A helical minibinder against a putative methyltransferase

A leucine on one helix of the target, a putative methyltransferase, offers a nonpolar surface in a site otherwise rich in charged side chains. The starting design, a 69-residue minibinder, lays two helices over this site. All structures and binding outcomes here come from computational prediction, and none has been tested in an assay.

Target sequence: MSAPPELPELVIRALRMSLHRGYVQASRTETGRLLATLAATRSGTIAEAGTGCGVGAAWLRSGAPKDTRVITAELDPELAHCVMDMFSDDDIDVIHADWAELGQHGPFSLVFLDAGSAAKFPREQIVDLVDTGGMIVLDDFTPCASWPPLSAGRVDVLRQDWLADERFTSVDVMVAEDTSVIIAVRR

Starting binder sequence: DDMSEEELEKILRDFRQKEKRLKRKIDRLRRNSRGSDDAPDEIRYLEKRLRRIDQMMEILLRIEKKSQR

Predicted complex (target, then binder):
Amino acid sequence: MSAPPELPELVIRALRMSLHRGYVQASRTETGRLLATLAATRSGTIAEAGTGCGVGAAWLRSGAPKDTRVITAELDPELAHCVMDMFSDDDIDVIHADWAELGQHGPFSLVFLDAGSAAKFPREQIVDLVDTGGMIVLDDFTPCASWPPLSAGRVDVLRQDWLADERFTSVDVMVAEDTSVIIAVRR
Amino acid sequence: DDMSEEELEKILRDFRQKEKRLKRKIDRLRRNSRGSDDAPDEIRYLEKRLRRIDQMMEILLRIEKKSQR
């Protein structure tokens, strides 16, 4: 991906947190730039499921308009507290909550989660997080040019189901050589 | 910023150790994969994790070089 080498200061702070804690599951910078760009078009409330060390939330906040709320949920109380303290003045709502509790703050203009998280929950529960015009962004797929989509020679059912869901207008976007992202907007 | 040279070296060492562990796990899976249908998926997942560690280390070095000037 062609991009300026500079990172938003908020993202740098979250990356330092990730590095200090040895947390290696942060989203790729390429995904983060996509998130910031999508977030810039959104009003209302943007949600992330699975805060981690806050890199995703930082990208979303960096791109989102000032009046757009950014909320992120983390199940691990220690991580939630650390990230909550790190972002105390940055207009990011960090909650120590599971997936079900995040939904109580909905519906959302945009929801961000990775494929591993999406695989653990009923798709209907994720779909219900957004109304018409709402966007779901699913990270961490391996790029694939075929239909049906494949992972290691087998049908990637999660990716197929999201891309074929007629309730959404969706696309699979390769953001890096080893990573693609599904963007799905509810009709 | 607030990170000392000792802190930076410790973090880099810890990430290099994670990198070594992943590489050894990938090597073991490749040696043992002839009988397992699931090994190619696990190897691909671990290689992706390895590339993310490399990206994070690259970012760390860029950030900390900028801060130390």

That leucine is target Leu19, initially covered by binder Ile11, Phe15, Met56 and Leu60. Further along, the binder's second helix pairs with target Asp140, Arg154 and Asp178. Every substitution below is in the binder, and each trial is compared with the template, the best design up to that point.

Trial 1 is p.Asp1Glu + p.Lys48Asn + p.Arg49Tyr + p.Met56Asn. Binder Lys48 forms a salt bridge with target Asp140, and Met56 rests on target Ser18 and Leu19, while the other two have only glancing contacts. Predicted binding is reduced, and the template stays. The variant cannot be placed reliably, but losing both a charge pair and nonpolar cover is a plausible cause.

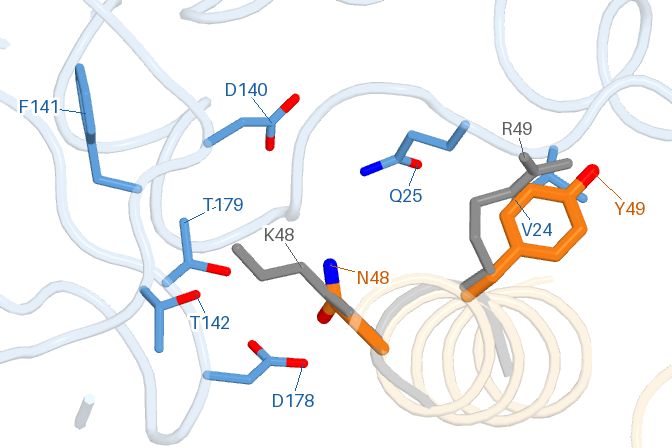
Binder p.Lys48Asn and p.Arg49Tyr near target Asp140, Asp178 and Val24, with old side chains gray, new ones orange and target residues blue. The close-ups each come from a single predicted structure, whose polar contacts are dashed; only those that persist from model to model count as bonds in the text.

Trial 2 is p.Arg44Gln + p.Arg52Lys + p.Lys66Glu. The original residues respectively touch target Ala152, pair with Asp140 and pair with Glu6. Predicted binding is essentially unchanged, so nothing is carried forward. Binder Lys52 preserves the salt bridge, Gln44 hydrogen-bonds to target Thr142 and Ser151, and Glu66 loses contact. Gains and losses may cancel.

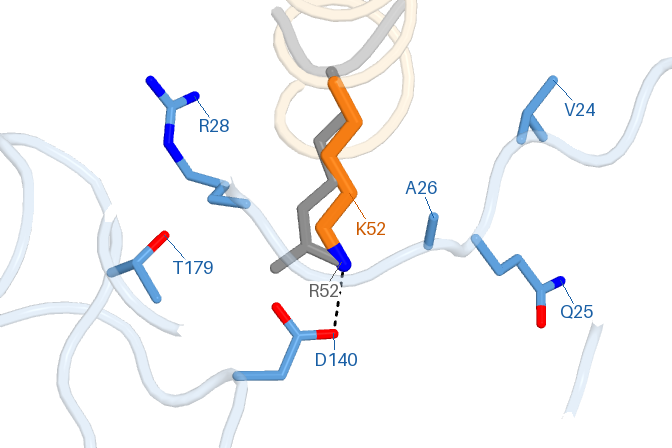
Binder p.Arg52Lys beside target Arg28 and Asp140.

Trial 3 is p.Lys18Tyr + p.Lys48Asn + p.Met56Thr + p.Arg62Phe. Binder Lys18 lies against target Gly22 and Val24, Lys48 and Met56 hold the contacts already described, and Arg62 has no lasting partner. The variant is a poorer predicted binder and is dropped, with its placement uncertain. Shortening positions 48 and 56 together is again suspect, though their effects cannot be separated.

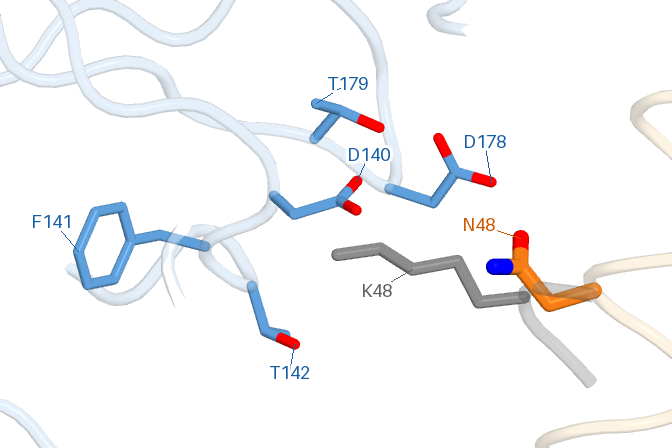
Binder p.Lys48Asn near target Asp140, Phe141 and Asp178.

Trial 4 is p.Asp1Asn + p.Asp37Phe + p.Arg49Lys, at positions that only graze target Arg16, Arg154 and the Val24–Gln25 pair, respectively. The predicted effect is neutral, and the template stands. Binder Asn1 and Lys49 remain marginal and Phe37 finds no partner, so there is probably little to gain or lose.

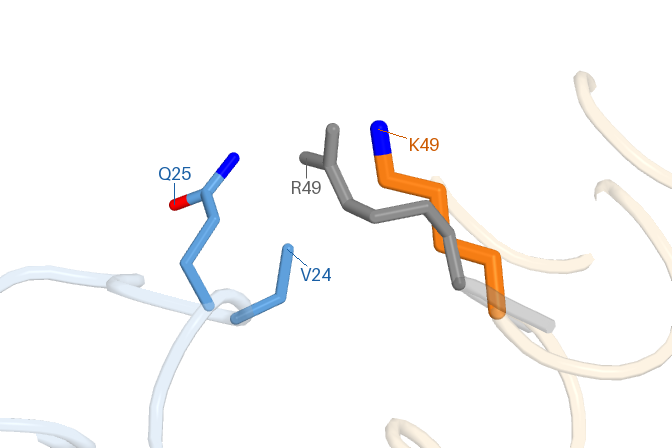
Binder p.Arg49Lys near target Val24 and Gln25.

Trial 5 is p.Glu7Gln + p.Met56Leu + p.Leu60Asp. Binder Glu7 brushes target His20, while Met56 and Leu60 both cover Leu19. Predicted binding is greatly reduced, and the variant is discarded. No dependable model of the complex emerges. A carboxylate pressed against leucine would shed water without gaining a partner, making binder Asp60 a likely culprit, although branched Leu56 may also fit badly.

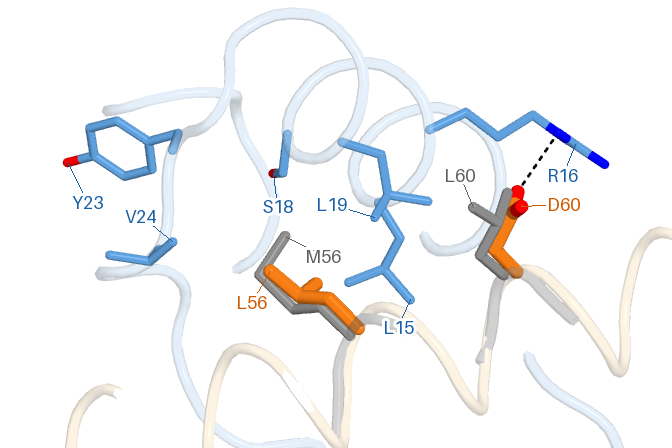
Binder p.Met56Leu and p.Leu60Asp around target Ser18 and Leu19.

Trial 6 is p.Pro40Lys + p.Arg44Gln + p.Gln55Arg. Binder Pro40 makes no regular contact, Arg44 touches target Ala152, and Gln55 lies on target Arg28 and hydrogen-bonds to Glu30. Predicted binding is improved, and this becomes the template. Binder Arg55 forms a salt bridge with target Asp178, which may outweigh the like charge of target Arg28 nearby. Binder Gln44 still touches target Ala152. Lys40 has no partner but might steady the helix better than proline, so the credit is uncertain.

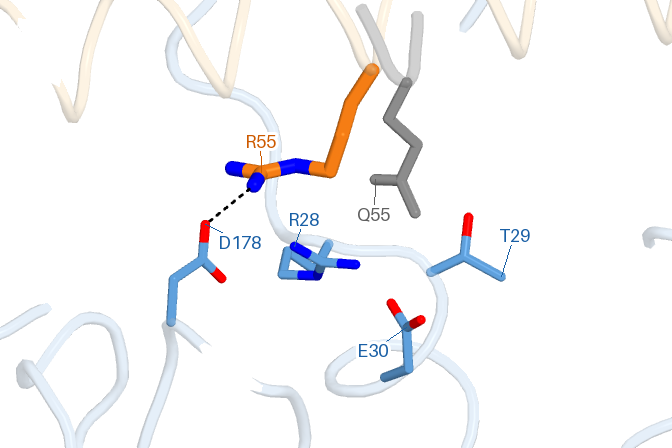
Binder p.Gln55Arg among target Arg28, Glu30 and Asp178.

Trial 7 is p.Lys18Ile alone, replacing a lysine that now hydrogen-bonds to the backbone of target Gly22. The variant is predicted to bind more weakly, so lysine stays. Its position on the target is unresolved. An exposed stretch of backbone probably suits a long, flexible side chain with a polar tip better than a branched hydrocarbon.

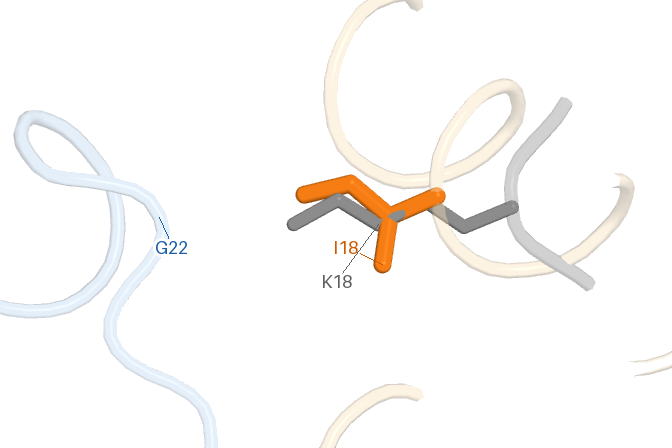
Binder p.Lys18Ile beside target Gly22.

Trial 8 is p.Asp1His + p.Lys18Tyr + p.Ile59His. Binder Asp1 makes a backbone hydrogen bond with target Arg16, Lys18 reaches Gly22, and Ile59 sits on Leu15. The predicted effect is strongly negative, and the template is retained. With no trustworthy arrangement to inspect, the loss of binder Lys18 and a polar ring facing target Leu15 are both candidate causes.

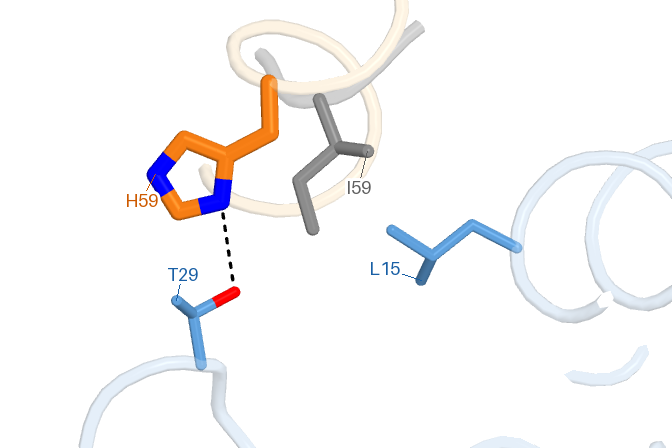
Binder p.Ile59His near target Leu15 and Thr29.

Trial 9 is p.Met3Phe alone, at a binder loop position that touches target His20. The variant is predicted to bind more tightly and becomes the template. Binder Phe3 spreads across target Arg16, Leu19 and His20, and its broad ring probably buries more of this helix face. Binder Lys18 loses its hydrogen bond here, so that bond alone is unlikely to explain the value of the lysine.

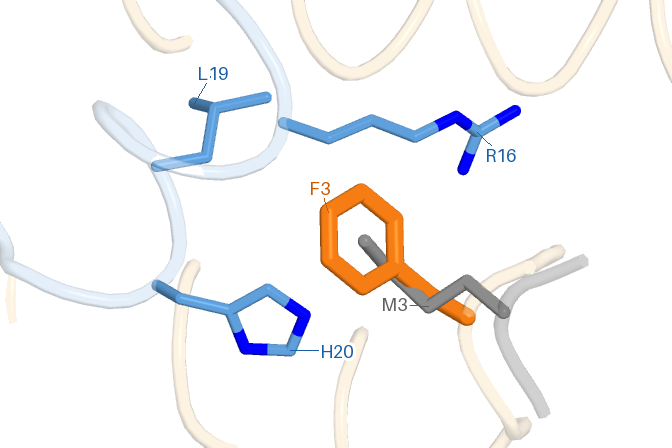
Binder p.Met3Phe against target Arg16, Leu19 and His20.

Trial 10 is p.Ser4Thr + p.Arg52Lys + p.Ile53Ala. Binder Ser4 is free of the target, Arg52 engages target Val24, Gln25 and Asp140, and Ile53 leans on Val24. The result is a better predicted binder, and all three substitutions are kept. Binder Lys52 retains the hydrogen bond to target Gln25 and the salt bridge to Asp140, Ala53 scarcely reaches Val24, and Thr4 stays free. These contacts do not explain the gain.

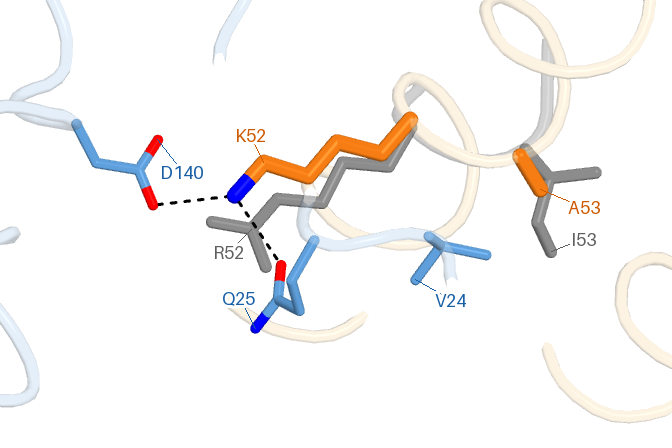
Binder p.Arg52Lys and p.Ile53Ala near target Val24, Gln25 and Asp140.

Trial 11 is p.Phe3Met + p.Asp41Asn + p.Lys48Gln + p.Lys52Ser. Binder Phe3 covers the Leu19 helix of the target, Asp41 pairs with target Arg154, and both lysines pair with Asp140. Predicted binding is sharply reduced, leaving the template in place. The complex cannot be modelled with confidence, plausibly because the helpful ring and the charges behind these salt bridges disappear together.

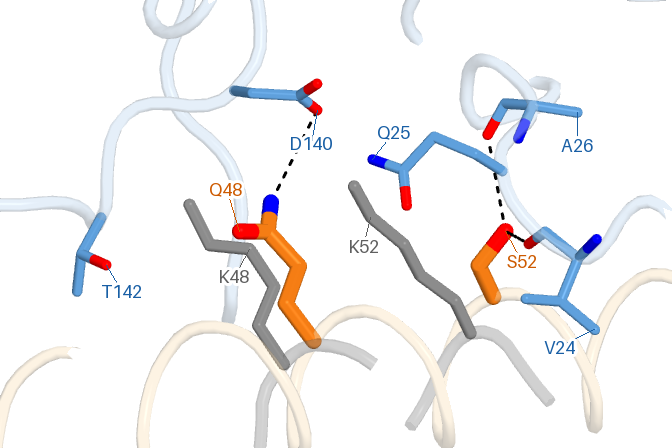
Binder p.Lys52Ser and p.Lys48Gln near target Gln25 and Asp140.

Trial 12 is p.Arg28Glu + p.Asp37Asn + p.Leu60Ala + p.Glu64Asp. Binder Asp37 now pairs with target Arg154 and Leu60 touches Leu19, while binder Arg28 and Glu64 have no steady partners. The predicted effect is positive, giving a new template. Binder Asn37 hydrogen-bonds to target Arg154, and Ala60 still touches Leu19. Elsewhere, binder Phe15 gains contact with target Tyr23, and Lys48 loses its salt bridge. A smaller residue at 60 may let the helices settle differently, but no substitution is isolated.

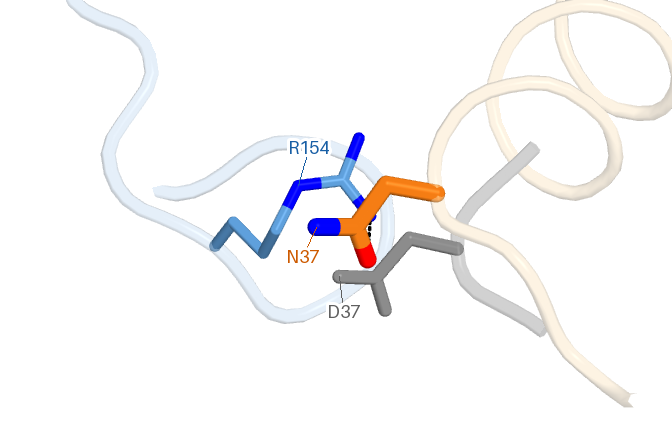
Binder p.Asp37Asn beside target Arg154.

Trial 13 is p.Asp2Pro + p.Phe15His + p.Ile59Met. Binder Asp2 pairs with target Arg16, Phe15 spans Leu19, Gly22, Tyr23 and Val24, and Ile59 meets Leu15. The variant is a much poorer predicted binder and is set aside. Binder Pro2 only skims target Arg16 and His15 has no stable contact, although Met59 reaches target Leu7 as well as Leu15. The lost aromatic packing and salt bridge probably dominate.

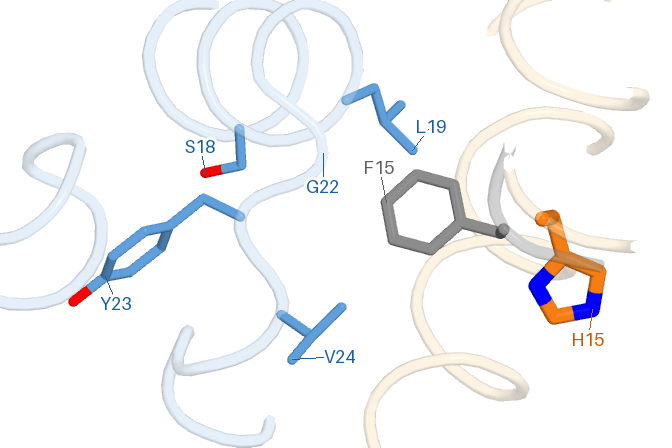
Binder p.Phe15His near target Leu19, Gly22, Tyr23 and Val24.

Trial 14 is p.Arg51Asn + p.Lys52Phe + p.Lys66Asn. Binder Arg51 pairs with target Asp178, Lys52 engages Gln25 and Asp140, and Lys66 hydrogen-bonds to the Pro5 backbone. It is predicted to bind far more weakly and is not adopted. Binder Phe52 lies on target Val24 and Ala26, but both salt bridges vanish and Asn66 disengages. Nonpolar packing seems a poor exchange for charge pairing here.

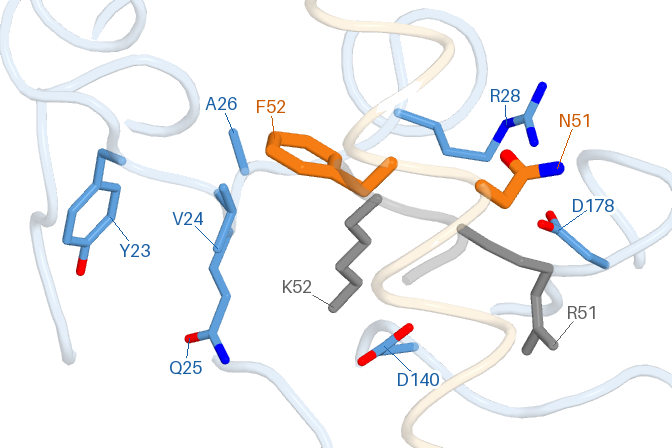
Binder p.Lys52Phe and p.Arg51Asn near target Val24, Ala26, Asp140 and Asp178.

Trial 15 is p.Asp1Trp + p.Asp41Glu + p.Lys48Ser. Binder Asp1 grazes target Arg16, Asp41 pairs with Arg154, and Lys48 hydrogen-bonds to the Asp140 backbone. Predicted binding is reduced, and the template holds. Binder Trp1 adds contact with target Arg16 and His20, and Glu41 keeps the salt bridge, but Ser48 no longer engages the target. That loss may outweigh the additions, as may the contacts lost by binder Phe15 with target Tyr23 and by Asn37 with Arg154.

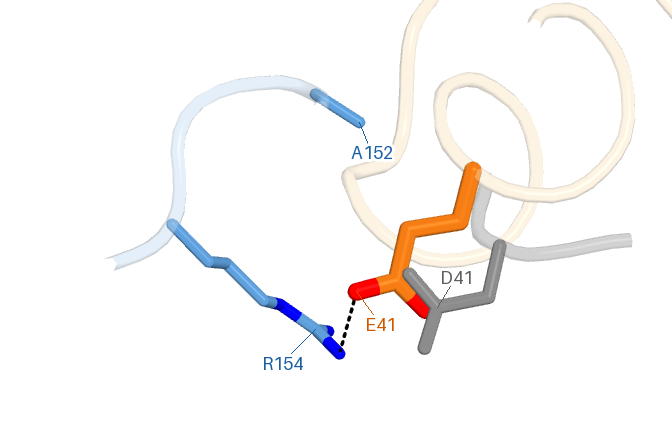
Binder p.Asp41Glu beside target Ala152 and Arg154.

The best design is the template from trial 12, which combines the substitutions of trials 6, 9, 10 and 12. It is a far better predicted binder than the starting design, and its interface is modelled with confidence.

Final binder sequence: DDFTEEELEKILRDFRQKEKRLKRKIDELRRNSRGSNDAKDEIQYLEKRLRKADRMMEIALRIDKKSQR

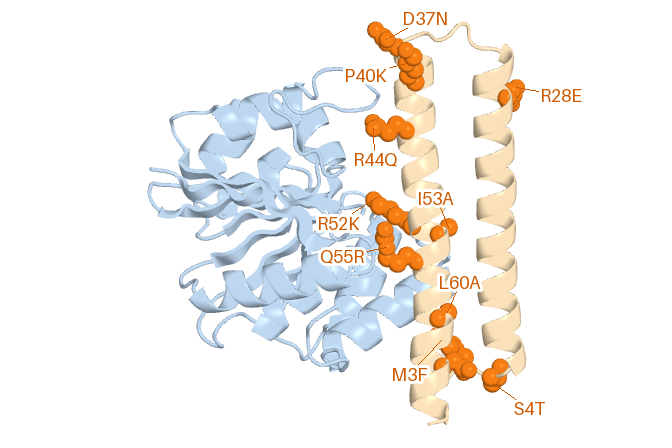
The final complex, with the target pale blue, the binder pale orange and side chains that differ from the start as orange spheres.

The predictions favor nonpolar cover for target Leu19 and its neighbors, supplied by phenylalanine at binder positions 3 and 15, together with Ile11, Met56 and Ile59. Alanine suffices at binder positions 53 and 60. They also favor long, basic binder side chains: Lys48 and Lys52 toward target Asp140, Arg51 and Arg55 toward Asp178, and Lys18 beside Gly22. The target's Arg16 and Arg154 are met by binder Asp2 and Asp41, with Asn37 adding a hydrogen bond to Arg154. The changes to avoid, on these predictions, are polar or charged replacements facing target Leu15 and Leu19, and neutral replacements for the basic residues. Only binder positions 3 and 18 are tested singly, so the other preferences are inferred from combined substitutions and modelled contacts.